# Nanobody contacts with a BolA family regulator

The target is a bacterial BolA family transcriptional regulator.

Target sequence: MNLDNKIKSRLSKVMDIDYLSINNDTDKHVNHKNYDGGGHIELEIVSSAFEGLSILDQHKLVYKALEGMIKKEIHALAIKTTSTSDWKKE

Starting nanobody, numbered sequentially along its chain: QLQLVESGGGLVQAGGSLRLSCTASGSTYLMGWFRQGPGKEREFVAYIAGNRGRTSYADSVKGRFTISRDNAKNTLYLQMNSLKSEDTAVYYCAAPEVRRGNDIKVWGKGTRVTVSS

The two are predicted to dock like this:
């Protein structure tokens, strides 16, 4: 299972995904001969699971879903979260 | 960049019906309709979201408007029944687009709906 599909699978277990974008910068580092895993991942997520949560709590939900992948398959993680309710206001 | 093209707008008598379409250049799970009436700010009408097609409607259109989509055609629909003069507006299709910064929507150019008495 590639990294993107694993991330999507983990997130789907804890939230309905209304929109998901995964940007993986690891490909710019593939020429490192001793590199043994760890992606630089940017996530943008719209979900109703974020309703009523602070930005910090929204991000905690994402980190919890990806528990066990952080500092392994995911070396650096940047997250932008938006509740579906906030999406409809903008 | 995702592109959205609306169609189906026109002139319709109060009490009548009209169906709007929005064709997207690619797949997205979240799509919505917004509208801007004369002299008013753009307002939310309805969205459809997720694999299962969860919907939400503005109170002003509940029971009269139905949002739906055809994923095979990347097309969003808005069935508008029991139209009222206050439904007169330019109707815009919207979807998320990945951006750095604060803009998370892409918009169509709009289709005009005029409801006559």

Every structure and binding outcome here is computed rather than measured.

## Around target W87 and E42

The first mutant carries A94I, at a binder alanine that rests against target W87. Its predicted hold on the target is far weaker than that of the starting design, which remains the running best. The model cannot place the mutant reliably; a branched side chain may be too bulky here.

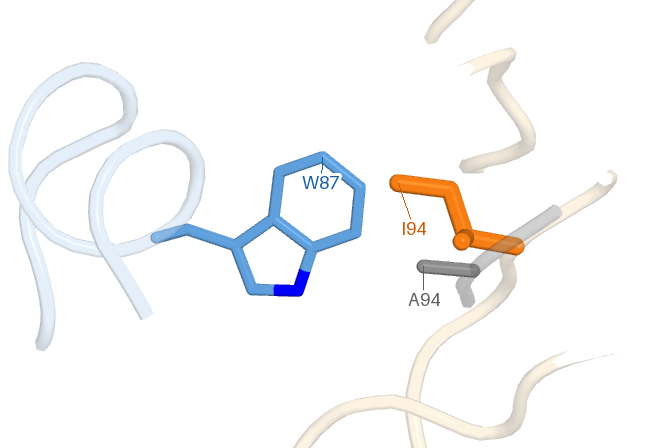
A94I beside target W87, with the old side chain gray, the new one orange and the target blue. Each close-up shows one of several predicted models, with close polar atoms joined by dashes; a bond that most other predictions lack is treated as absent in the text.

The next mutant combines R54S, R100G and I104E. Binder R54 and R100 form salt bridges with target D18 and E42, respectively, while I104 lies against target T82, W87 and E90 and hydrogen-bonds to W87 through its backbone. The mutant is predicted to be much the weaker binder, with no dependable binding geometry. Lost charge pairs or a new acid near target E90 could be responsible.

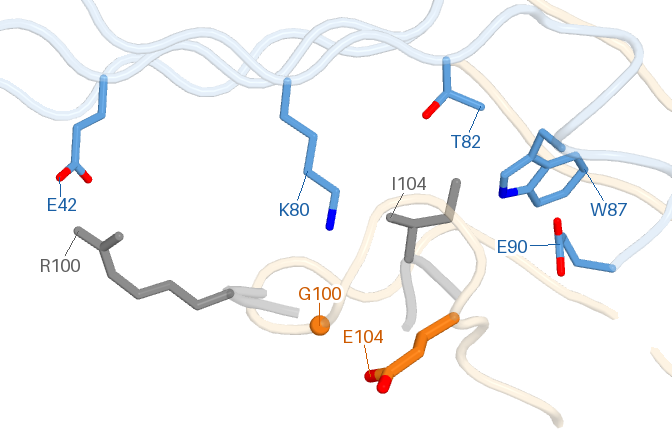
I104E and R100G with target E42, K80, T82, W87 and E90.

N102T replaces a binder asparagine that only grazes target K80 and E90. The swap is about neutral for predicted affinity and is set aside. Threonine finds no lasting partner, suggesting that little is at stake here.

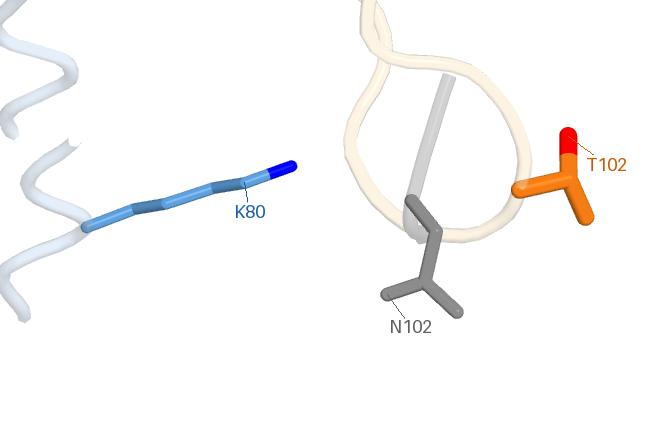
N102T near target K80.

A94W puts a large aromatic ring in place of the alanine touching target W87. The modelled complex is far looser than with the running best, and its arrangement is uncertain. With isoleucine and tryptophan both costly, lack of room is the likeliest explanation.

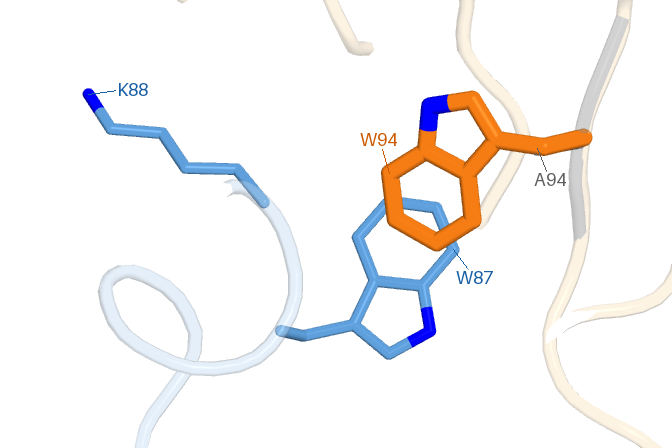
A94W laid onto the earlier design's pose, with target W87 and K88.

R100K keeps a positive charge at the binder position that pairs with target E42. The predicted effect on binding is favorable, and this mutant becomes the running best. Yet lysine makes no persistent contact, and binder I104 loses touch with target E90, so the contacts do not explain the gain.

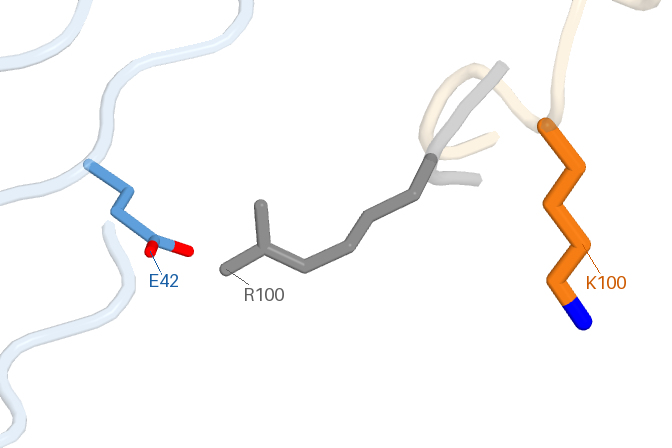
R100K near target E42.

G32A adds a methyl group to a binder glycine that just brushes target W87. It is predicted to make the binder neither tighter nor looser, and is not kept. The alanine settles against W87 while binder A94 loses that contact, perhaps an even trade. Added contacts from binder Y29 to target D18 and binder V98 to target E44 bring no evident benefit.

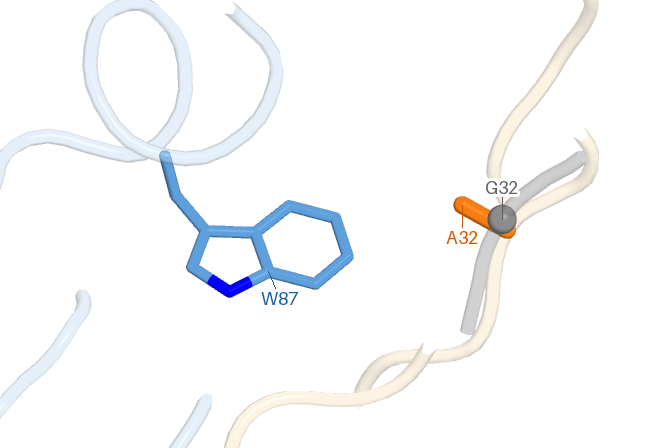
G32A beside target W87.

## Target Y19 and the lysines K8 and K88

Y29Q replaces a binder tyrosine that skims target I17 and D18. The predicted hold on the target is stronger, and the swap joins the running best. Glutamine lies against target Y19 and hydrogen-bonds to the L20 backbone, so its flexible amide probably suits this strand better than the ring does. Elsewhere, binder L30 reaches target Y19, and binder Y47 gains a hydrogen bond to target D18 and contact with W87, which binder A94 no longer touches.

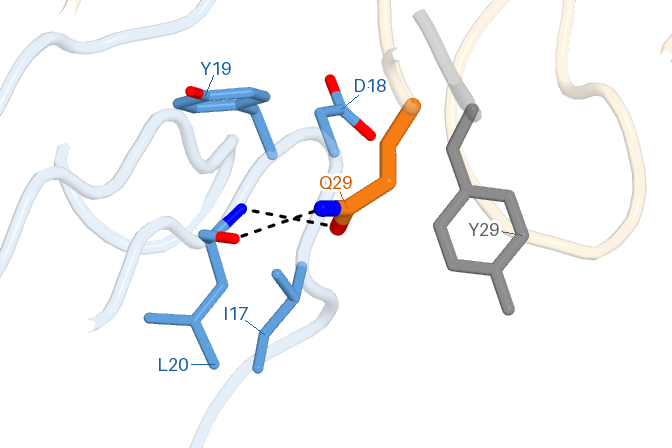
Y29Q with target I17, D18, Y19 and L20.

S56R changes a binder serine that hydrogen-bonds to target K88. This mutant is computed to be a far weaker binder than the running best. Arginine finds no stable partner. Binder Y47 loses its links to target D18 and W87, and binder V98 leaves target Y19, although binder I104 gains a backbone hydrogen bond to W87. A long cation beside K88 plausibly repels it and unsettles the neighbors.

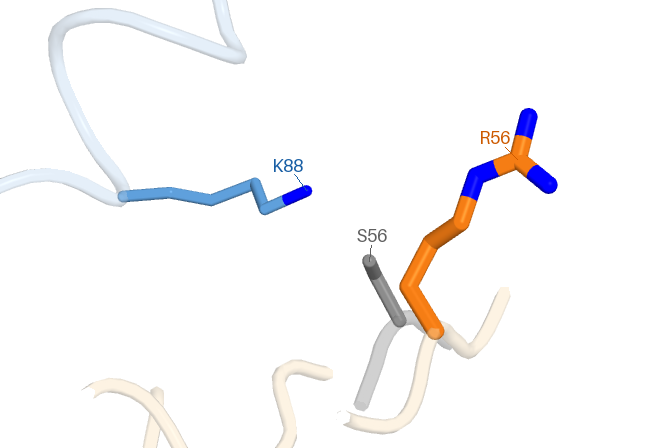
S56R near target K88.

N51D, S56E and D103L come together. Binder N51 and D103 only graze target K8 and K80, respectively, and S56 has its hydrogen bond to K88. The modelled complex is tighter, and all three swaps enter the running best. Binder D51 and E56 form salt bridges with K8 and K88, while L103 rests on target Y19 and makes a backbone hydrogen bond to target E44. Binder G101 and N102 also gain hydrogen bonds to K80. Matching charges and covering an aromatic ring could both help, but no swap can be credited alone.

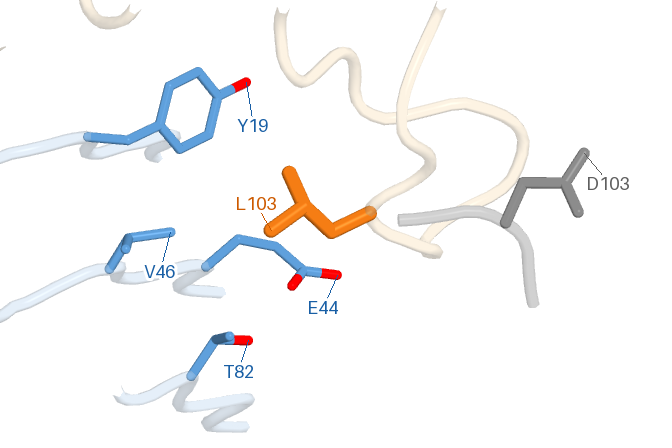
D103L with target Y19, E44, V46 and T82, the old binder laid onto the new pose.

## Around target D18

G50H, D51P and R54Q alter one stretch of the binder. G50 lightly touches target I17 and D18, D51 pairs with target K8, and R54 lies against target D16 while forming a salt bridge with D18. Together the swaps reduce predicted affinity. Histidine adds no firm contact, proline loses K8, glutamine makes only a hydrogen bond to D18, and binder Y47 leaves target W87. The missing salt bridges are a plausible cause, though proline may also distort the loop.

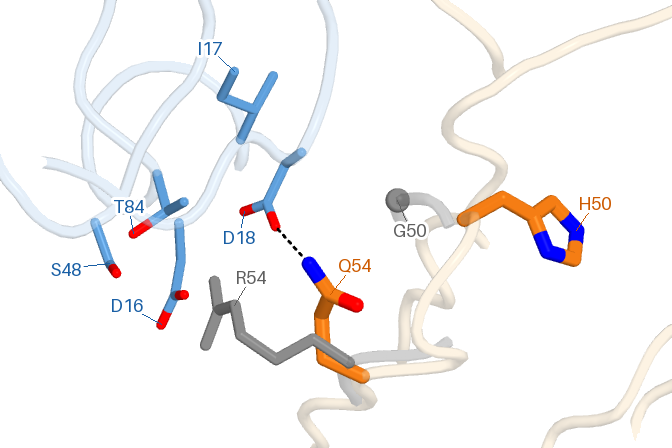
R54Q and G50H with target D16, I17, D18, S48 and T84.

Y47E replaces a binder tyrosine that hydrogen-bonds to target D18 and lies across D18, T84, W87 and K88. The predicted effect is detrimental. Glutamate still touches K88 but sits close to the like-charged D18. Binder E56 stops nestling against K88, and binder W107 leaves target E90. Repulsion and the loss of the ring probably both contribute.

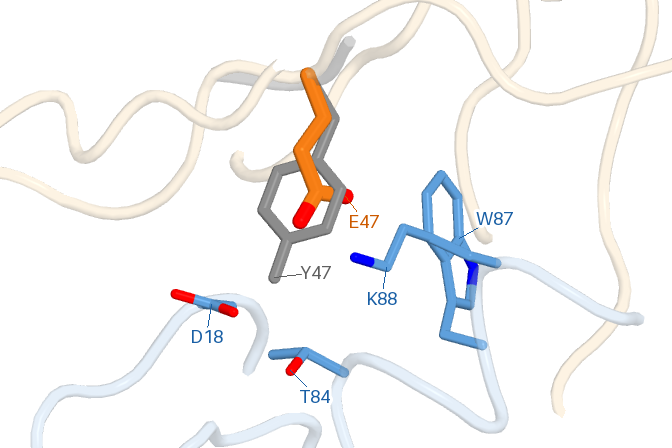
Y47E with target D18, T84, W87 and K88.

Another mutant combines L30R, D51N and I104E. Binder L30 sits among target D18, V46 and W87, D51 pairs with target K8, and I104 by now has no consistent contact. The swaps are predicted to make a far looser binder, and no reliable complex emerges. Forcing a charge against V46 and W87 may be costly, but the other swaps could matter too.

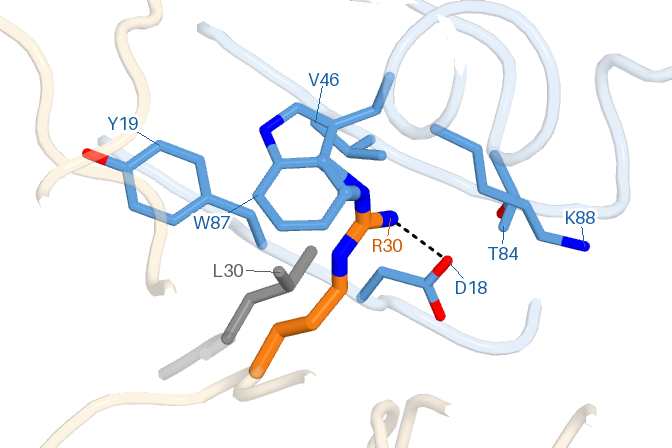
L30R with target D18, Y19, V46, T84, W87 and K88.

L30N, E56Y and N102Q change that same leucine, the glutamate paired with target K88 and the asparagine bonded to target K80. The predicted hold on the target is far weaker, and the model offers no trustworthy contacts. Both mutants that make position 30 polar fare badly, which suggests a need for hydrophobicity, although neither isolates it.

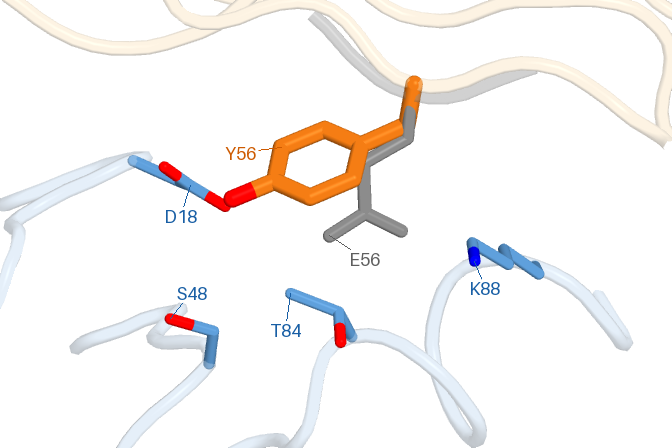
E56Y laid onto the earlier design's pose, with target D18, S48, T84 and K88.

Y47P returns to the binder tyrosine spanning target D18, T84, W87 and K88. Against the running best, the mutant is predicted to be the weaker binder. Proline keeps none of these contacts, and binder R54 and E56 no longer fit closely against target D16 and K88, respectively. Since proline adds no charge, the tyrosine itself seems to matter, though backbone strain may contribute.

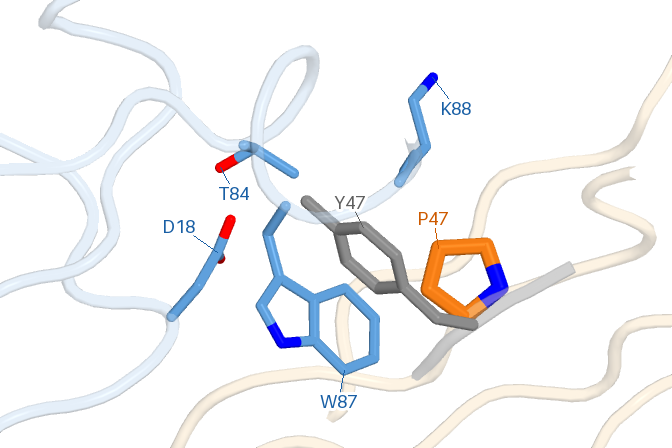
Y47P with target D18, T84, W87 and K88.

A49G, D51E and E56Y replace a binder alanine touching target D18 and the acids paired with target K8 and K88. The combination reduces predicted affinity. Glycine scarcely reaches D18, E51 retains the K8 salt bridge, and Y56 hydrogen-bonds to D18 while touching target D18, T84 and K88. Binder G50 gains a backbone hydrogen bond with D18, and binder R54 a salt bridge with target D16. Losing the K88 salt bridge or the alanine methyl may outweigh these gains, but the contacts give no clear answer.

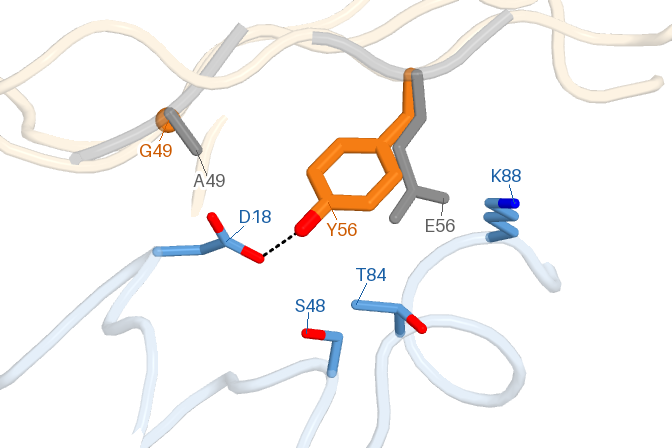
E56Y and A49G with target D18, S48, T84 and K88.

## Target E44 and K80

N102R replaces the binder asparagine that hydrogen-bonds to target K80. The modelled complex is about as tight as with the running best, and the swap is not kept. Arginine merely brushes target E44, and binder G101 and L103 lose their backbone hydrogen bonds to K80 and E44. These bonds may contribute little overall, consistent with the earlier tolerance of threonine.

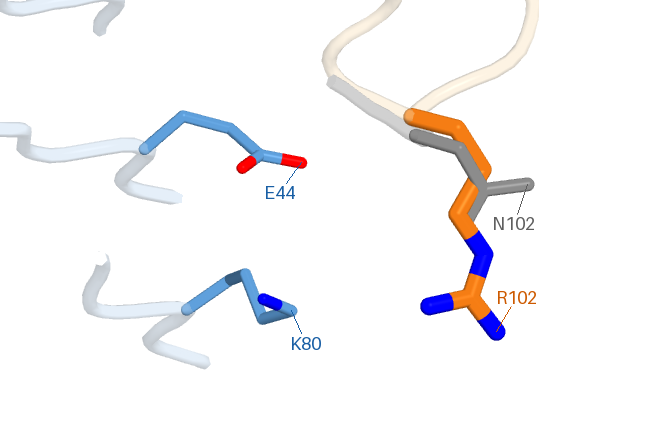
N102R near target E44 and K80.

## The whole interface

The best design overall carries Y29Q, N51D, S56E, R100K and D103L, and is predicted to bind far better than the start.

Final sequence: QLQLVESGGGLVQAGGSLRLSCTASGSTQLMGWFRQGPGKEREFVAYIAGDRGRTEYADSVKGRFTISRDNAKNTLYLQMNSLKSEDTAVYYCAAPEVRKGNLIKVWGKGTRVTVSS

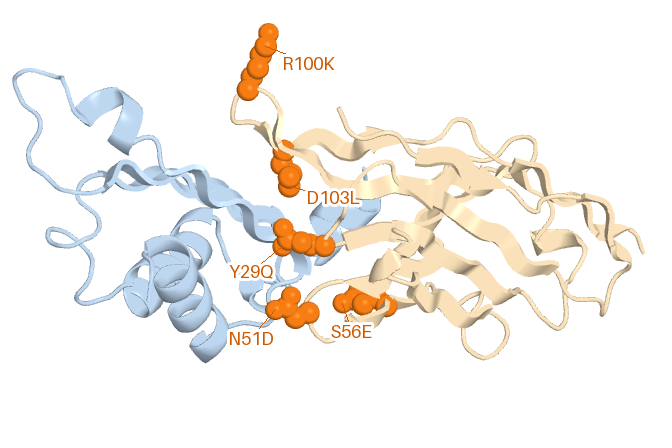
The final complex, with the target pale blue, the binder pale orange and side chains that differ from the start as orange spheres.

The predictions favor a binder that covers target Y19, V46, W87 and K88 with nonpolar and aromatic side chains, supplied here by L30, F34, F44, Y47, P96, V98 and L103. Of these, Y47 has the most direct support, as both single replacements lower predicted affinity. At binder position 29, they favor a glutamine that can reach the target backbone.

They also favor complementary charges: binder acids at 51 and 56 for target K8 and K88, and binder arginines at 52 and 54 for target D16 and D18, although this rests mostly on contacts and combined swaps. Lysine is preferred to arginine at binder position 100 for no visible reason, while 102 tolerates threonine or arginine.

The binder changes to avoid are bulk at 94, arginine at 56, loss of the tyrosine at 47 and, less certainly, a polar residue at 30 or an acid at 104.